# Nanobody substitutions against an alphaproteobacterial phage capsid protein

The target is a phage capsid protein from Alphaproteobacteria.

Target sequence: MTVGHYASAVTSSAVMELLKPFDPRIVGTLPLGIAVPGSDIDIVCHALDPNAFAEIVWTHYQSADDFVLYRWAKGTRPAIARFVWDGWPFELFGDLRPVDLQQGWIHFEVERRLLALDDGRLRRAVGRLRADGLKTEPAFAAVLGISGDPYRGLLELAAETDAALRARLVACGLG

Starting nanobody (numbered sequentially, not by an antibody scheme): DVQLVESGGGLVQPGGSLRLSCAASESIFRGSAMAWYRQGPGEQRELVAVIFSSGYAKYADSVKGRFTISRDNAKNMVYLLMSNLRPEDTAVYYCNRGRKGPWGQGTQVTVSS

Predicted structure:
Amino acid sequence: MTVGHYASAVTSSAVMELLKPFDPRIVGTLPLGIAVPGSDIDIVCHALDPNAFAEIVWTHYQSADDFVLYRWAKGTRPAIARFVWDGWPFELFGDLRPVDLQQGWIHFEVERRLLALDDGRLRRAVGRLRADGLKTEPAFAAVLGISGDPYRGLLELAAETDAALRARLVACGLG
Amino acid sequence: DVQLVESGGGLVQPGGSLRLSCAASESIFRGSAMAWYRQGPGEQRELVAVIFSSGYAKYADSVKGRFTISRDNAKNMVYLLMSNLRPEDTAVYYCNRGRKGPWGQGTQVTVSS
């Protein structure tokens, strides 16, 4: 899959324009360039008013294939929508917290920073694990030798400078 | 494997009332926004009301003030209480989580003298 192909579906859905009041940001494997077949278009949002977010999403996407819109029952009770548009699965996530504080954004940012420092070896190793069925964060954690909960481990990595991240890549034989 | 079963329709006089029920599988219903649609003779299927998981509801202008959508999350049920029915409310009524299928068989509401 190419960046241009999924970007066409983002444009035709008008999702970024529609959700502009909610600070929408595309995250996940497609903008990272490590997607596998069937990867979805993930968009995280700051939905201080989750009913307003849900109403706008319902109004514009209720006719899309496989459309579902629900609130997660726990935590901040984020609003979640899934649907298919132009053959692409979308997931929209609206949370009370600003996007910069959301785990999905923090994971995306550290992954993007690591891939930007990489000469291709990290990308290839993560790609092999992803093809074998691992989720993104576990794949990064395995390649980087991070023990314990991969999701927490990558959150901790996000606090490190690019210099420290580069040193970590070198130590793993990836730099 | 989605199961949507509508019931509660019937023949009613103008000004009358009916309560429609929708049973949905737990995998579809739990947490999801649910809606009632209707399709009159020779017409396209149109949105009547939607209820979000929070209980917040919205209505088509043609039914506002006369219809009430509600949900029972424990029973995976959605309801439509229809009051002050008019002949133009005659239609097959369907429930779903969005406008695309699969659809149940629907329940017929006929408003006539």

All structures and effects below are computed by a model and, however plausible, have not been checked by measurement.

## CDR1 and CDR2 against the target's strand and helix

With p.Ser32Trp, predicted binding is reduced relative to the starting nanobody, our initial reference. Ser32 in CDR1 only grazes target Val68, Leu69 and Tyr70. An indole could in principle cover that hydrophobic stretch, but the model cannot place this design reliably, so no contacts explain the result.

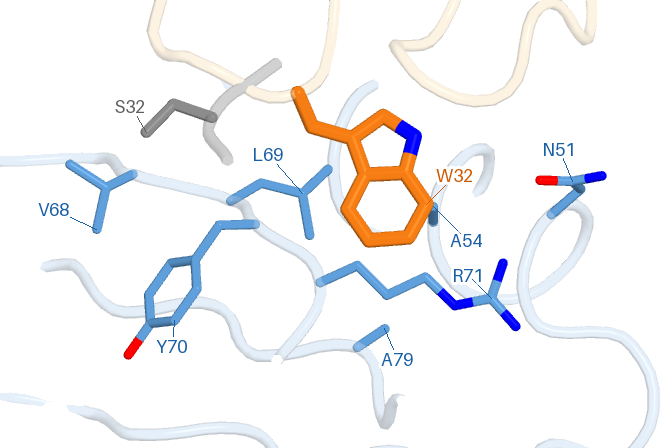
Position 32 in p.Ser32Trp, with the old side chain gray, the new one orange and target residues, including Val68, Leu69 and Tyr70, blue. Dashes in these pictures mark polar contacts in a single prediction; only those that persist from model to model count as bonds in the text.

The substitution p.Val50Ser is computed to be unfavorable. Val50 in CDR2 rests against Trp58 on the target's helix, and the serine design has no dependable binding mode. A small hydroxyl group is probably a poor replacement for nonpolar contact with an indole.

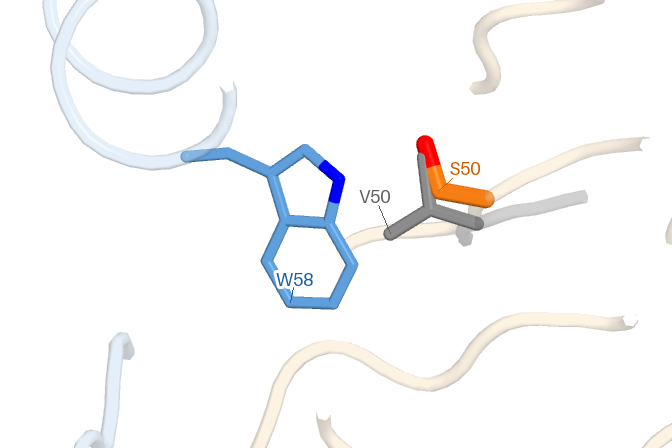
The p.Val50Ser substitution beside target Trp58.

For p.Ala33Phe, predicted affinity decreases. Ala33 in CDR1 forms a backbone hydrogen bond with target Leu69, which holds the two main chains close. The variant's placement is uncertain, but a phenyl ring may be too large for that spacing.

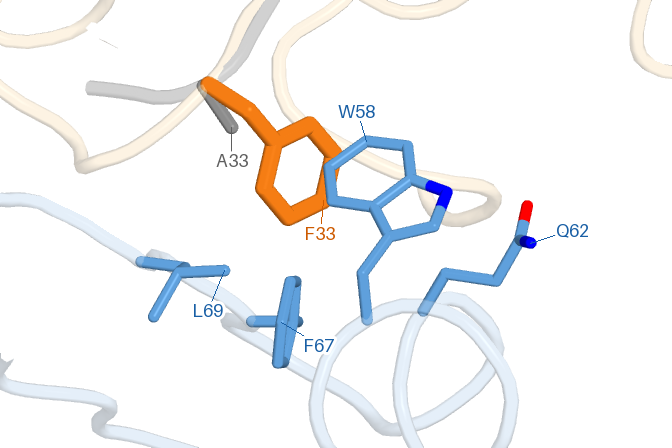
The p.Ala33Phe variant laid onto the earlier pose, with target Trp58, Gln62, Phe67 and Leu69.

Next, p.Phe52Trp is inferior by the score. Phe52 in CDR2 contacts target Ala54, Trp58 and Leu69, spanning helix and strand. Tryptophan is also aromatic, yet gives no trustworthy complex, perhaps because its larger ring system does not fit between them.

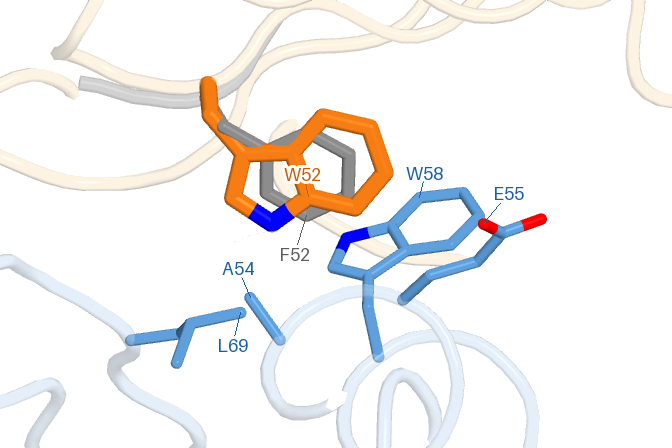
The p.Phe52Trp substitution among target Ala54, Glu55, Trp58 and Leu69.

At the same position, p.Phe52Asn has a negative predicted effect, and the docking is again unresolved. A short polar amide would presumably leave much of the hydrophobic patch beneath Phe52 uncovered.

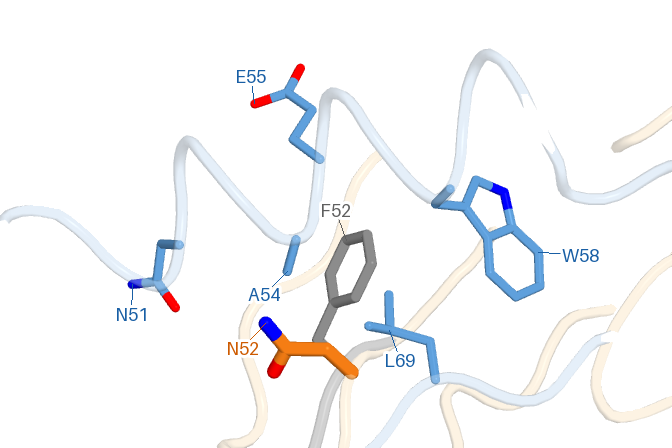
The p.Phe52Asn variant overlaid on the earlier pose, near target Ala54, Trp58 and Leu69.

Predicted binding is reduced by p.Ser53Leu. Ser53 in CDR2 lies against target Arg71, and with leucine the model settles on no clear arrangement. A bulkier, branched side chain may be awkward next to that arginine.

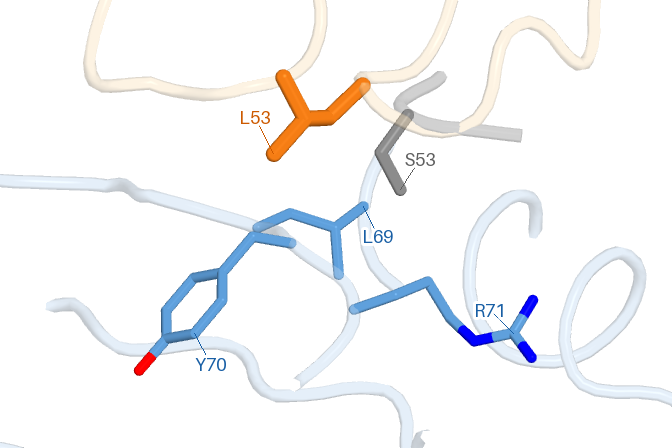
The p.Ser53Leu substitution next to target Leu69, Tyr70 and Arg71.

## The helix face and the edges of the site

In CDR3, p.Gly98Ser is computed to be unfavorable. Gly98 makes only glancing contact with target Trp58, Gln62 and Phe67, and the serine design cannot be positioned with confidence. The loop may need glycine's small size or backbone freedom here.

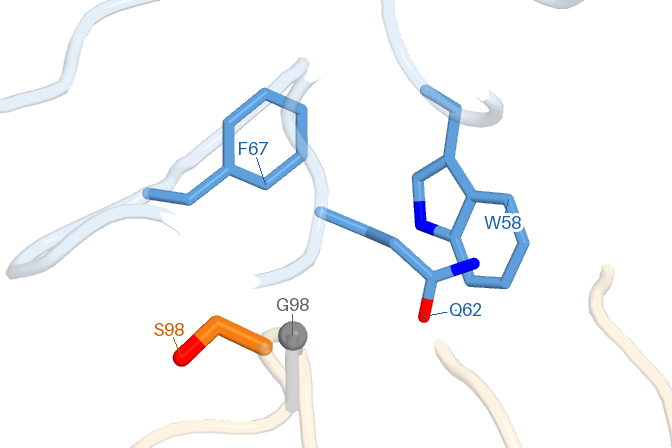
The p.Gly98Ser substitution near target Trp58, Gln62 and Phe67.

Predicted affinity decreases with p.Val50Leu. Leucine keeps the nonpolar character that valine presents to target Trp58, but yields no reliable complex. Taken with the serine result, this suggests that size and shape matter as well as hydrophobicity.

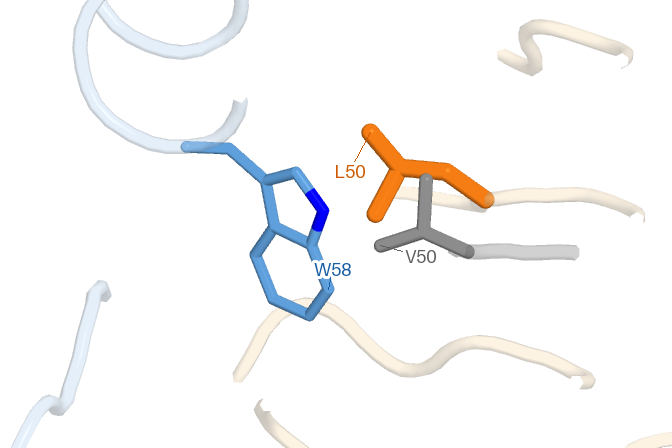
The p.Val50Leu substitution facing target Trp58.

The predicted effect of p.Ser54Ile is negative. Ser54 in CDR2 hydrogen bonds to target Asn51, which an isoleucine side chain cannot do. The lost bond or the added bulk could be responsible, and the variant's pose is too uncertain to tell.

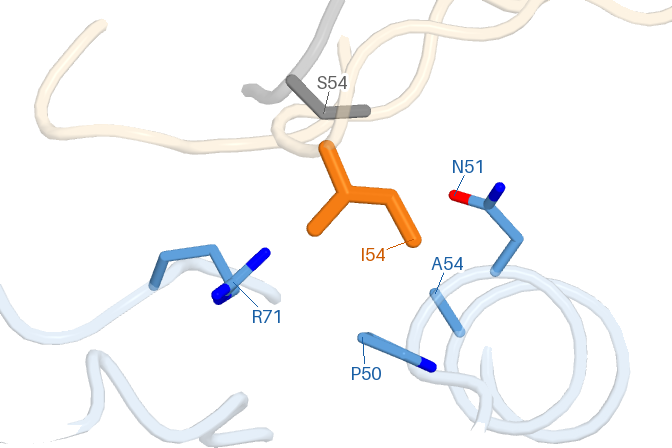
The p.Ser54Ile substitution with target Pro50, Asn51, Ala54 and Arg71.

The design carrying p.Phe52Leu is inferior by the score and has no well-defined binding mode. Larger, polar and aliphatic replacements have now all fallen short of Phe52, so a flat ring of this size seems to suit target Ala54, Trp58 and Leu69.

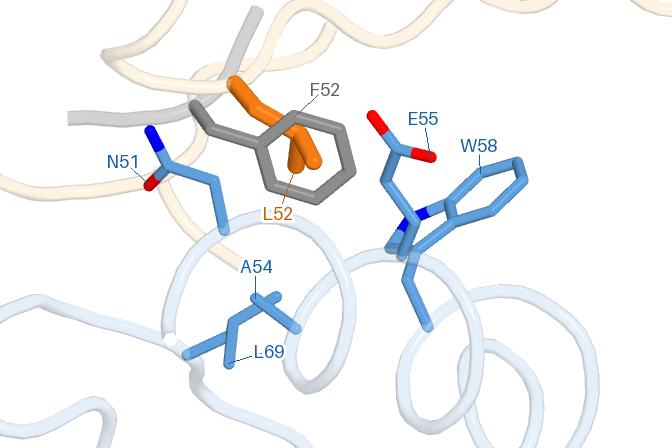
The p.Phe52Leu substitution among target Ala54, Trp58 and Leu69.

With p.Gly31Tyr, predicted binding is improved. Gly31 in CDR1 merely brushes target Tyr70 and Arg71, whereas Tyr31 forms a backbone hydrogen bond with Arg71 and packs against Ala73 in the following loop. Binder Lys100 also gains packing on target Asp65. Tyrosine probably helps both by covering more surface and by restraining a flexible backbone where it can pair with the target's strand. This design becomes the reference.

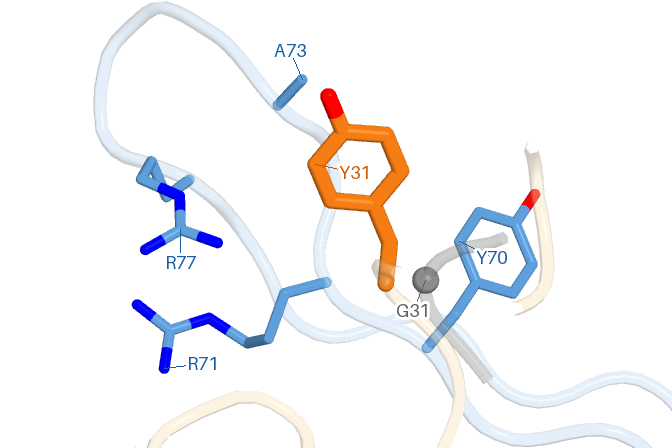
The p.Gly31Tyr substitution beside target Tyr70, Arg71, Ala73 and Arg77.

On that background, p.Tyr56Asn increases predicted affinity by a large margin. In the reference, Tyr56 in CDR2 packs on target Asn51 and hydrogen bonds to Glu55. Asn56 keeps only the bond to Glu55, for which its amide is a natural donor.

The rest of the interface shifts too. Binder Leu47 meets target Trp58, binder Arg99 gains a backbone hydrogen bond with target Phe67, and binder Ser54 trades its hydrogen bond to target Asn51 for packing. Binder Tyr37 loses its bond to target Gln62, and binder Phe52 loses contact with target Ala54. One reading is that the shorter side chain lets the nanobody seat better as a whole. The reference now carries Tyr31 and Asn56.

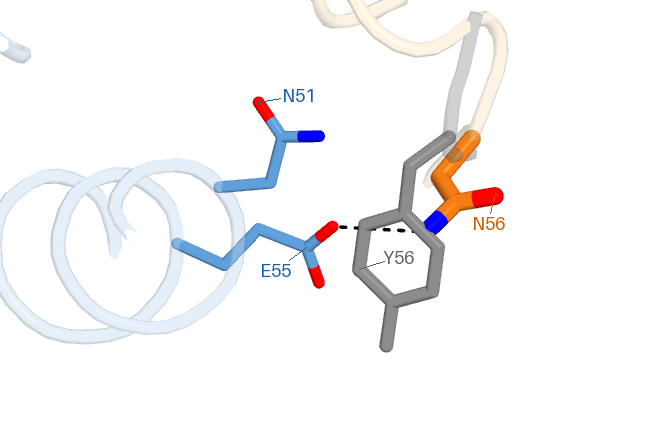
The p.Tyr56Asn substitution with target Asn51 and Glu55.

## CDR3 and the neighboring CDR1 contact

The pair p.Ser53Thr/p.Arg99Asn is computed to be unfavorable. Thr53, like the serine in this reference, scarcely reaches target Asn51 and Arg71. Arg99 in CDR3 packs on target Ser63 and pairs its backbone with Phe67. Asn99 keeps that pairing, adds another with Asp66 and hydrogen bonds to the main chain of Ser63 and Ala64, but loses the packing.

More hydrogen bonds evidently do not guarantee a better prediction. Arginine's long side chain, or its charge near the target's aspartates, may matter, but neither substitution is tested alone, so the blame cannot be assigned. Both are dropped.

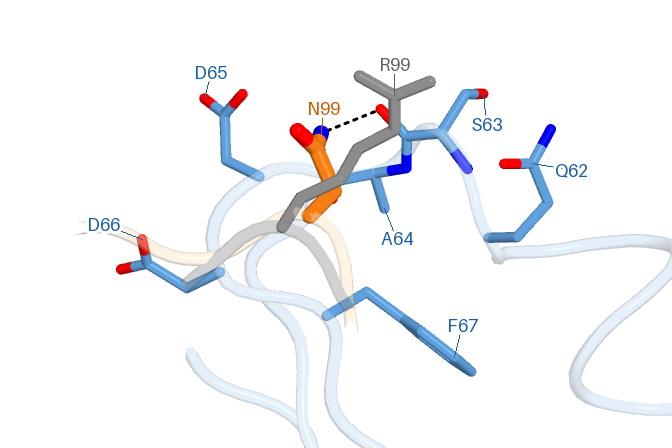
The p.Arg99Asn substitution along the target segment from Gln62 to Phe67.

When p.Ser32Trp is applied to the Tyr31/Asn56 reference, predicted binding is greatly reduced. Ser32 only skims target Leu69 and Tyr70, while Trp32 packs against Tyr70, which looks like a local gain.

However, binder Arg99 exchanges its backbone bond with target Phe67 for one with Gln62, and binder Lys100 leaves target Asp66 and Val68 for Asp65. The bond from binder Tyr37 to target Gln62 also returns. This partly reverses the shift that accompanied Asn56, suggesting that the indole costs CDR3 its better placement. The reference stays as it is.

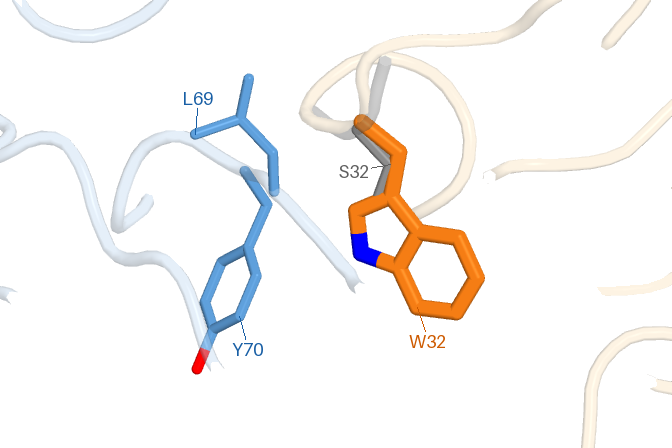
The p.Ser32Trp substitution near target Leu69 and Tyr70.

The combination p.Ser32Trp/p.Gly101Pro is superior by the score to that same reference. In place of serine's faint contacts, Trp32 now packs on both target Val68 and Tyr70. Gly101 in CDR3 has no consistent contact, and Pro101 only just reaches target Asp66. Binder Arg99 keeps its backbone bond with target Phe67, and binder Lys100 stays on target Val68.

This design differs from the preceding one only by the proline, so that substitution accounts for the turnaround when Trp32 is present. Since it contributes so little contact, it probably acts by stiffening CDR3 in a shape compatible with the indole. Its effect without Trp32 is unknown. Both substitutions are kept.

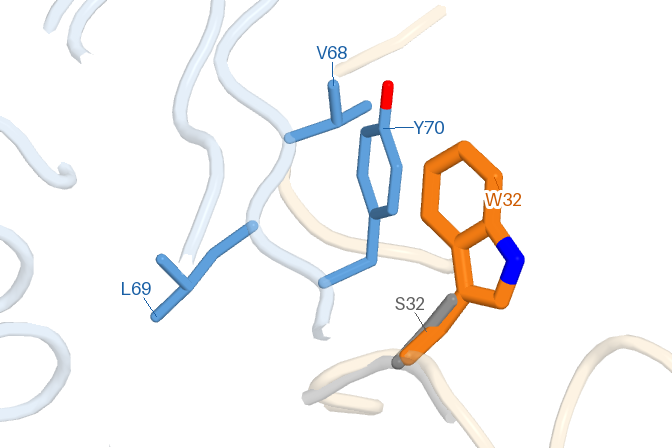
The p.Ser32Trp substitution with target Val68, Leu69 and Tyr70.

## What the target wants from a binder

The best design overall is p.Gly31Tyr/p.Ser32Trp/p.Tyr56Asn/p.Gly101Pro. Its interface is modelled with confidence, and its predicted binding is greatly improved over the start.

Final sequence: DVQLVESGGGLVQPGGSLRLSCAASESIFRYWAMAWYRQGPGEQRELVAVIFSSGNAKYADSVKGRFTISRDNAKNMVYLLMSNLRPEDTAVYYCNRGRKPPWGQGTQVTVSS

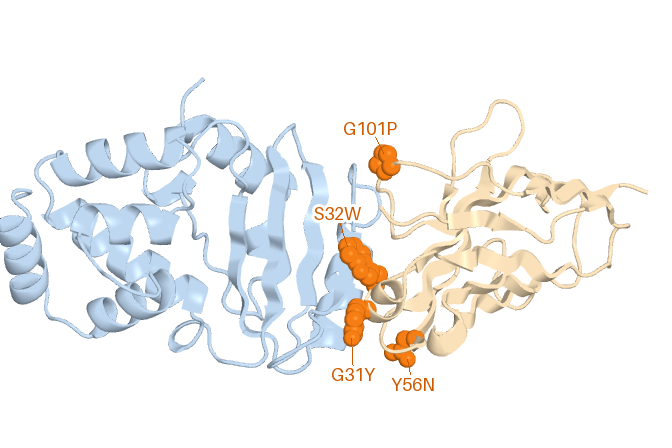
The whole final complex, with the target pale blue, the binder pale orange and the side chains that differ from the start as orange spheres.

The predictions favor a nonpolar core around target Trp58, supplied by binder Ala35, Leu47, Val50 and Phe52, with the phenyl ring also reaching target Leu69. Valine at 50 and phenylalanine at 52 outperform every replacement tried, including other hydrophobic ones.

Along the target's strand and the loop before it, they favor main-chain pairing: binder Tyr31 with Arg71, Ala33 with Leu69 and Arg99 with Phe67. Aromatic side chains in CDR1 add coverage, Tyr31 on target Ala73 and Trp32 on target Val68 and Tyr70, although tryptophan is favored only alongside Pro101. At target Glu55, a compact hydrogen bond donor at binder position 56 is preferred to tyrosine.

The predictions argue against added bulk at binder Ala33, Ser53, Ser54 and Gly98, though those variants lack reliable poses to show why. They also argue against polar replacements in the core, and against any local gain in contact that moves CDR3 off target Phe67 and Val68.